Side-chain replacements in a minibinder against a bacterial DUF1579 protein

A binding site built largely from β-strands poses a problem of both shape and chemistry, because a partner must fit a fairly rigid surface on which nonpolar and charged side chains lie close together. The site examined here, on a bacterial DUF1579 domain-containing protein, consisted of such strands and their adjoining loops.

Target sequence: MKGRHDFAFQTGEWQVRHRKLVRRLAGCRRWYEFGGTCRGWEVLGGAGNVDDHWLDDPGGAYAAATVRRADPATGLWTIWWMDQRFPGLAAPLEGRFEKGIGTFFGVDELEGQPIVMRFIWSRICANSARWEQAFSADGGTSWETNWVMDFARA

Starting sequence of the 64-residue minibinder: MSRVFFVFIAPDEEEGRRQAAEFLRERGLEPDDSDYIRIRIYRNRRGRWLVSIVVDADRAFLLR

All structures and binding outcomes described here were predicted by a model, and none was measured. Each step made three replacements in the template, meaning the best binder design up to that point, so no outcome could be assigned to one replacement alone.

Step 1 put lysine in place of Arg3 and leucine in place of both Phe5 and Ile9. Computed binding went down. In the binder's first strand, Phe5 had rested against target Phe105, Val116 and Gly139 and formed a backbone hydrogen bond with that glycine. Leu5 held no stable contact, and Lys3 lost the marginal ones of Arg3. Leu9 kept target Glu109 and Gly112 but left Pro114. New salt bridges elsewhere apparently did not compensate.

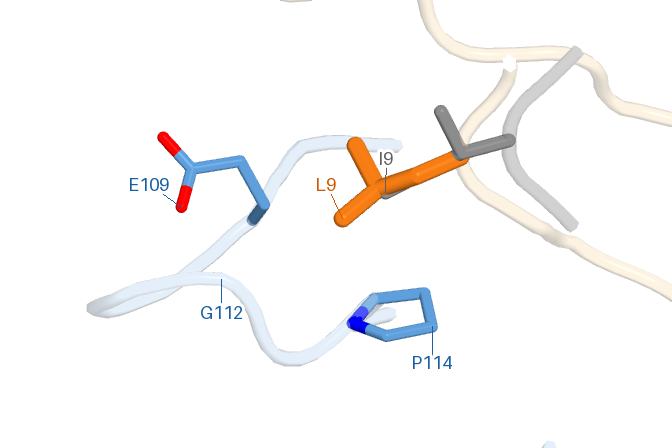
Leucine (orange) in place of binder Ile9 (gray), with target Glu109, Gly112 and Pro114 (blue). Each close-up shows one of several predicted models, with close polar atoms joined by dashes; some don't hold up in repeat predictions, and the text doesn't count them.

Step 2 combined glutamine in place of Val4, leucine in place of Phe5 and serine in place of Arg43. The predicted effect was strongly negative. The binder could not be placed reliably, leaving no new contacts to interpret. Val4 had only grazed target Gly139 and Arg43 had lacked a regular partner, so loss of the Phe5 ring was the likeliest cause.

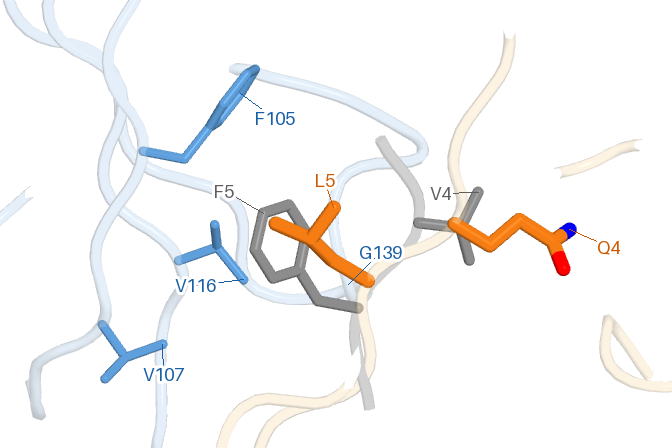
Leucine in place of Phe5 and glutamine in place of Val4, with target Phe105, Val107, Val116 and Gly139.

In step 3, with leucine in place of Phe8, valine in place of Ile9 and histidine in place of Arg46, computed binding fell. Position 8 had hardly engaged the target. The shorter Val9 reached target Pro114 but no longer Glu109 or Gly112. In a binder loop, the mostly neutral His46 lay against target Phe86, whereas arginine had formed a salt bridge with Glu109. Both changes thus withdrew partners from the same glutamate.

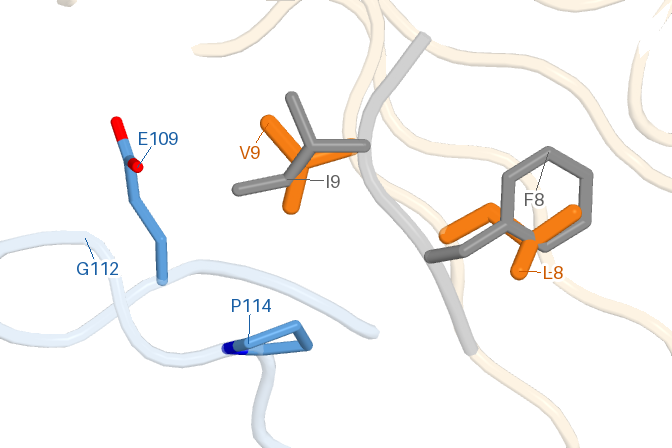
Valine in place of Ile9 and leucine in place of Phe8, with target Glu109, Gly112 and Pro114.

Step 4 introduced glutamine in place of Val7, tyrosine in place of Arg40 and glutamate in place of Arg45. Computed binding dropped sharply, and no dependable arrangement of the complex emerged. Val7 had covered target Val107 and Pro114, Arg40 had paired with target Glu94, and Arg45 had leaned on target Phe86. A polar amide probably suited the nonpolar patch poorly, as did a more negative binder facing acidic residues.

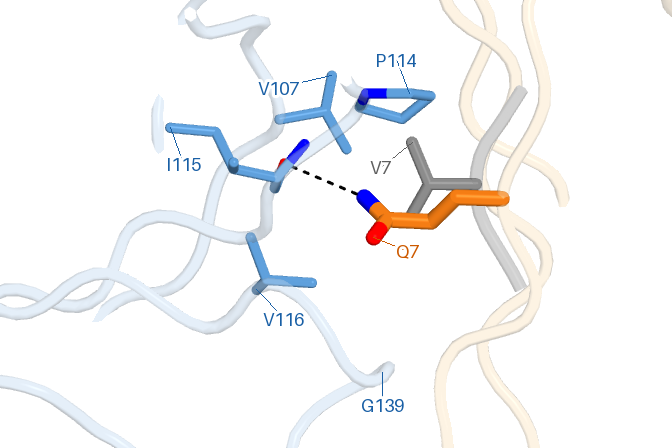
Glutamine in place of Val7, with target Val107, Pro114, Ile115, Val116 and Gly139.

Step 5 put proline in place of Arg3, lysine in place of Val4 and valine in place of Tyr42. The predicted effect was positive. Pro3 settled on target Phe105, which arginine had only brushed. Lys4 lay against target Gly139 and hydrogen-bonded to Thr141 and the Asp138 backbone. In the second strand, Val42 retained target Ala91 but gave up the tyrosine's contacts with Pro92 and Val107. A better-seated amino terminus may have outweighed that loss. This design became the template.

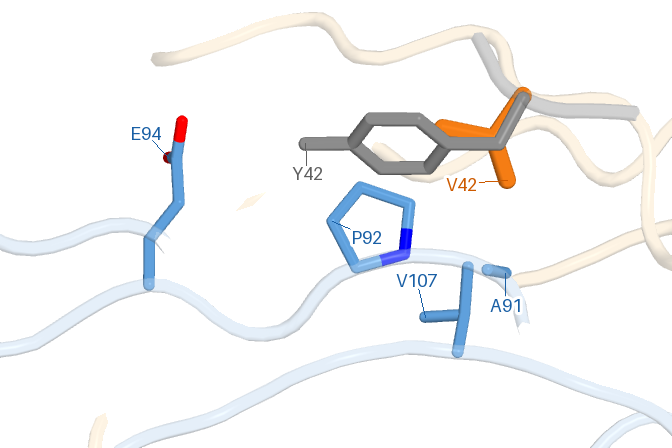
Valine in place of Tyr42, with target Ala91, Pro92, Glu94 and Val107.

Step 6 tried leucine in place of Lys4, tyrosine in place of Phe5 and isoleucine in place of Val42, and computed binding went down. Tyr5 and Ile42 preserved the earlier contacts, and each also reached target Val107. Leu4, however, could not make the lysine's side-chain hydrogen bonds. That loss, or the cost of burying a tyrosine hydroxyl, may have exceeded the value of the added packing.

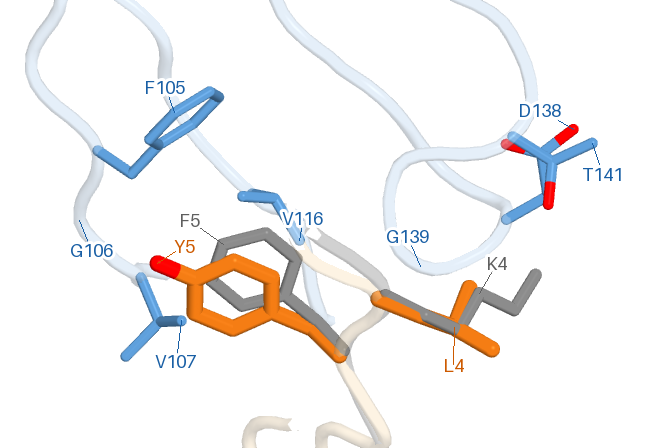
Tyrosine in place of Phe5 and leucine in place of Lys4, with target Phe105, Val107, Val116, Asp138, Gly139 and Thr141.

For step 7, asparagine in place of Pro3, proline in place of Phe5 and methionine in place of Arg48 had a large negative predicted effect. Positions 3 and 5 both let go of target Phe105. Pro5 touched only target Val116, and the backbone hydrogen bond to Gly139 disappeared, consistent with proline's missing amide hydrogen and poor fit in strands. Met48 stayed against target Glu109, as arginine had.

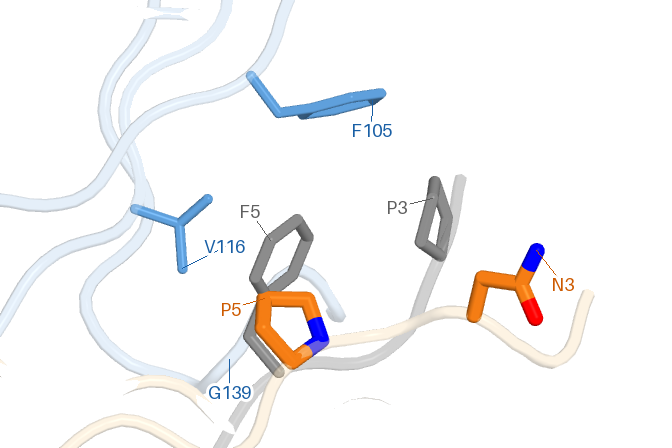
Proline in place of Phe5 and asparagine in place of Pro3, with target Phe105, Val116 and Gly139.

Step 8 brought tryptophan in place of Arg40, threonine in place of Val42 and tyrosine in place of Leu50. Computed binding went down steeply. Trp40 spread over target Leu93, Glu94, Phe105 and Gly106 but forfeited the salt bridge, and Thr42 moved from target Ala91 to Pro92. In the third strand, Tyr50 kept target Val107 and Asp108 and added a hydrogen bond to Glu109. Since binder Arg38 took over the pairing with target Glu94, the contacts did not readily explain so large a decline.

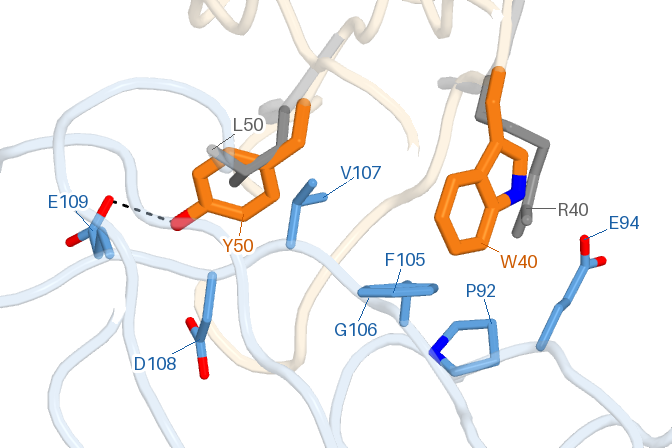
Tryptophan in place of Arg40 and tyrosine in place of Leu50, with target Glu94, Phe105, Val107, Asp108 and Glu109.

Step 9 used leucine in place of Phe5, methionine in place of Arg40 and alanine in place of Arg48, with a strongly negative predicted effect. Leu5 reached target Val116 and Gly139 but missed Phe105, suggesting that an aliphatic side chain could not reproduce the contact between rings. The uncharged Met40 and Ala48 scarcely met target Glu94 and Glu109, the arginines' respective partners. Binder Arg38 again bridged to target Glu94 without rescuing the design.

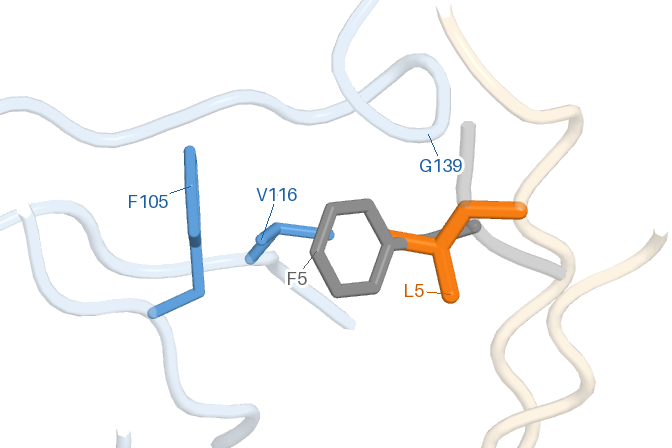
Leucine in place of Phe5, with target Phe105, Val116 and Gly139.

Step 10 put arginine in place of Val7, leucine in place of Ile9 and methionine in place of Arg45. Computed binding fell far below that of the template. Arg7 kept target Pro114 but left Val107 for Asp138 and the Ala137 backbone. Binder Leu50 also lost target Val107, and Leu9 again lost target Pro114. Met45 kept target Phe86 and Ala90 and gained a backbone hydrogen bond with Leu89, so disturbed packing over the valine and proline seemed the more plausible cause.

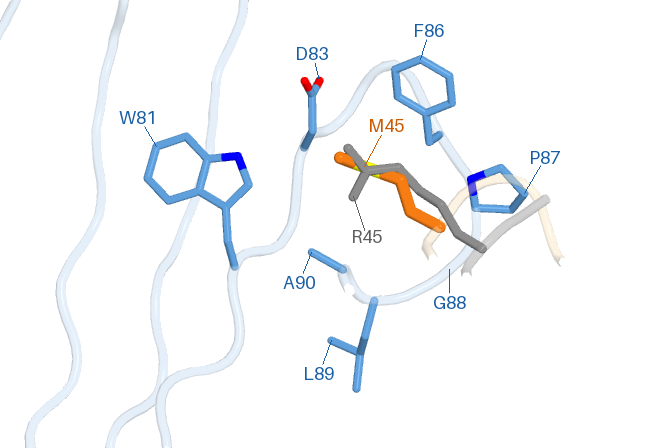
Methionine in place of Arg45, with target Phe86, Gly88, Leu89 and Ala90.

In step 11, alanine in place of Val42, aspartate in place of Arg46 and glutamate in place of Ser52 sent computed binding sharply down. Arg46 had formed salt bridges with target Asp108 and Glu109, whereas Asp46 set a negative charge beside that glutamate and probably repelled it. The binder shifted on the site, and its Asn44 lost a hydrogen bond to target Asp108. Ala42 still met target Ala91, while Glu52 brought a charged side chain against the target's nonpolar Val107.

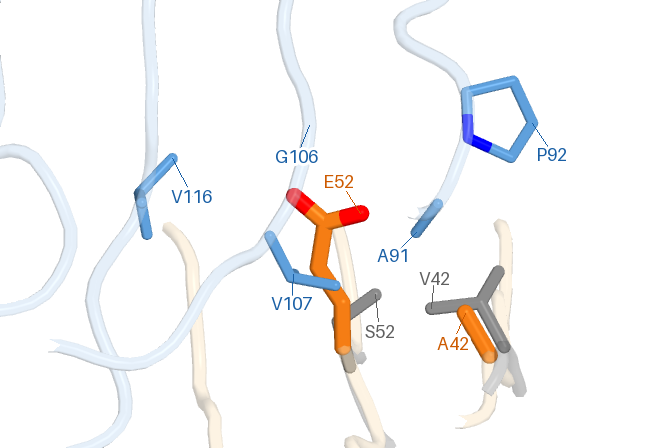
Alanine in place of Val42 and glutamate in place of Ser52, with target Ala91, Pro92 and Val107.

Step 12 combined phenylalanine in place of Ser2, histidine in place of Phe6 and phenylalanine in place of Ile9. Computed binding went up. Phe2 gave up the serine's hydrogen bond to the target Gly140 backbone but extended its packing from Phe105 to Thr103 and Arg118. Phe9 added target Gly112 and Gln113 to Glu109 and Pro114. Position 6 had no lasting contact before or after, so the gain probably came from broad rings covering more surface at both ends of the first strand. All three replacements entered the template.

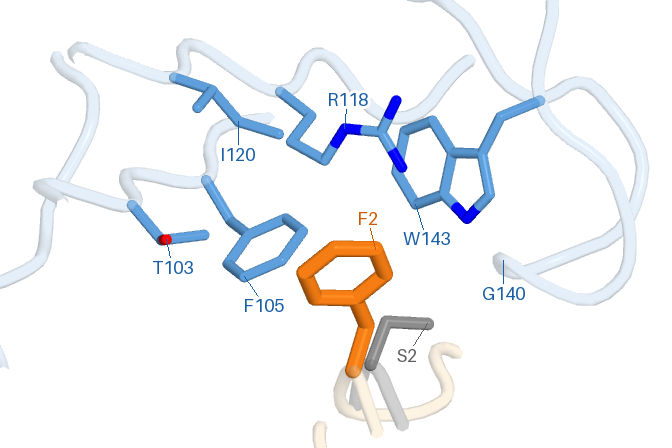
Phenylalanine in place of Ser2, with target Thr103, Phe105, Arg118 and Gly140.

Step 13 introduced alanine in place of both Arg25 and Ser52, and glycine in place of Ala60. The predicted effect was about neutral. Helix position 25 and loop position 60 did not engage the target in either form, and Ala52 skimmed target Val107 as serine had. Binder Leu50 lost its contact with that valine at no evident cost. The template was retained.

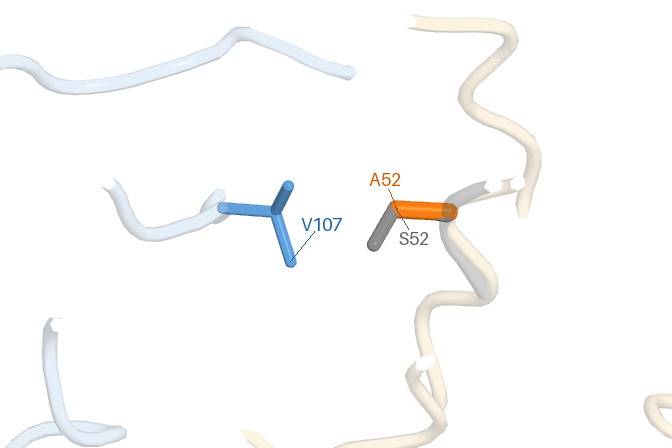
Alanine in place of Ser52, with target Val107.

With isoleucine in place of Phe9, tyrosine in place of Asn44 and valine in place of Arg46, step 14 had a strongly negative predicted effect. Ile9 no longer covered target Gly112 and Gln113. Tyr44 lay against target Glu109 without the asparagine's hydrogen bonds to it and to Asp108, and Val46 lost the salt bridge and all regular contact. Stripping polar partners from this acidic pair probably compounded the reduced packing.

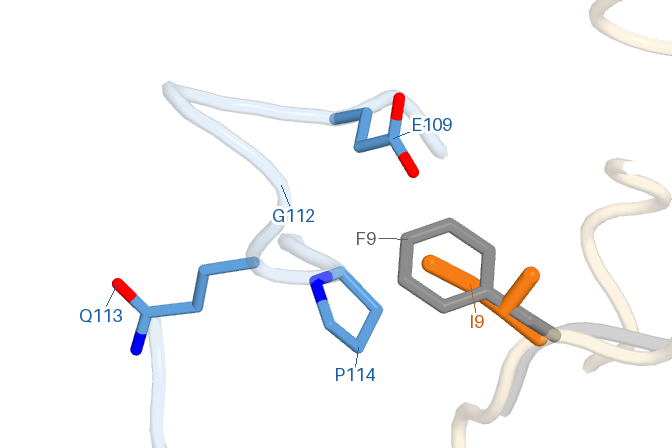
Isoleucine in place of Phe9, with target Glu109, Gly112, Gln113 and Pro114.

Step 15 put lysine in place of both Arg40 and Arg46, and glutamate in place of Asn44. Computed binding went down by a wide margin. The lysines preserved the salt bridges to target Glu94 and Glu109. Glu44, however, exchanged a hydrogen-bond donor for a carboxylate next to target Asp108 and Glu109, making charge repulsion the most likely explanation.

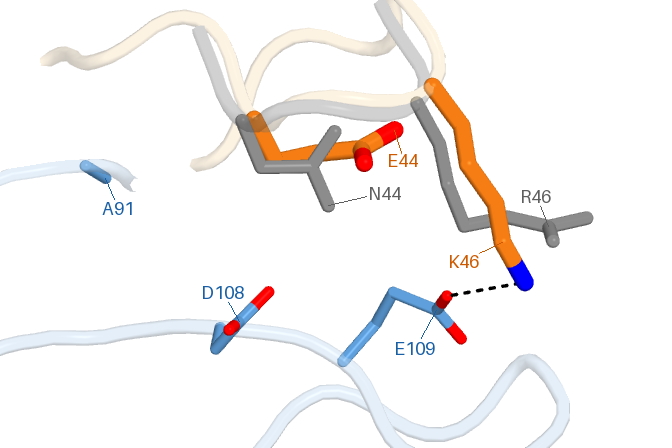
Glutamate in place of Asn44 and lysine in place of Arg46, with target Ala91, Asp108 and Glu109.

Step 16 tried tyrosine in place of Phe2, histidine in place of Arg40 and tryptophan in place of Ser52. The predicted effect was large and negative. Tyr2 matched the phenylalanine's contacts, while His40 reduced the salt bridge with target Glu94 to a hydrogen bond, and binder Arg38 bridged there instead. Trp52 extended across target Glu94, Phe105, Gly106 and Val107. Lost charge at position 40 or crowding by the indole may have been responsible.

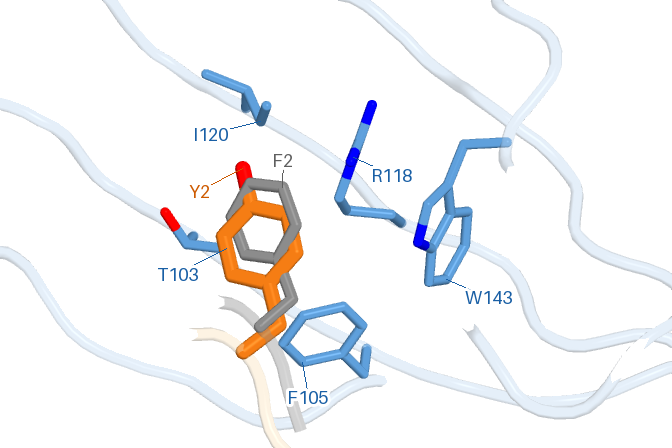
Tyrosine in place of Phe2, with target Thr103, Phe105 and Arg118.

The best design was the template from step 12, which differed from the start at Phe2, Pro3, Lys4, His6, Phe9 and Val42. Its computed binding was far better than that of the starting design, and its interface was predicted with confidence.

Final sequence: MFPKFHVFFAPDEEEGRRQAAEFLRERGLEPDDSDYIRIRIVRNRRGRWLVSIVVDADRAFLLR

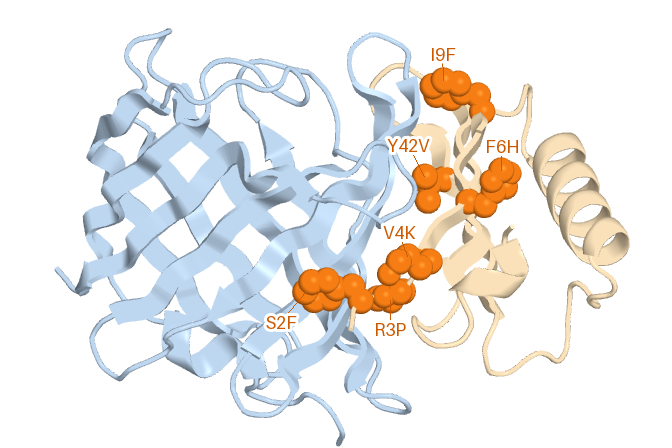
The final complex, with the target in pale blue, the binder in pale orange and side chains that differ from the start as orange spheres.

Overall, the predictions favored a binder whose amino terminus and first strand covered the target's nonpolar surface. Phe2 and Pro3 sat on target Phe105, Phe5 on target Phe105 and Val116 with a backbone bond to Gly139, a compact Val7 on target Val107 and Pro114, and Phe9 across target Glu109 and Gly112 to Pro114. Lys4 lay beside the target's Gly140 loop. Further packing came from Val42 on target Ala91, Arg45 on target Phe86 and Leu50 on target Val107.

Opposite the acidic residues, the predictions favored positive charges and hydrogen-bond donors: Arg40 for target Glu94, and Asn44, Arg46 and Arg48 around target Asp108 and Glu109. Although the replacements were only assessed in groups, the predictions disfavored designs with acids at binder positions 44 or 46, polar residues at 7, leucine or proline at 5, or neutral residues at 40. Large aromatic side chains at 40, 50 or 52 added contacts, yet the designs carrying them had much lower computed binding.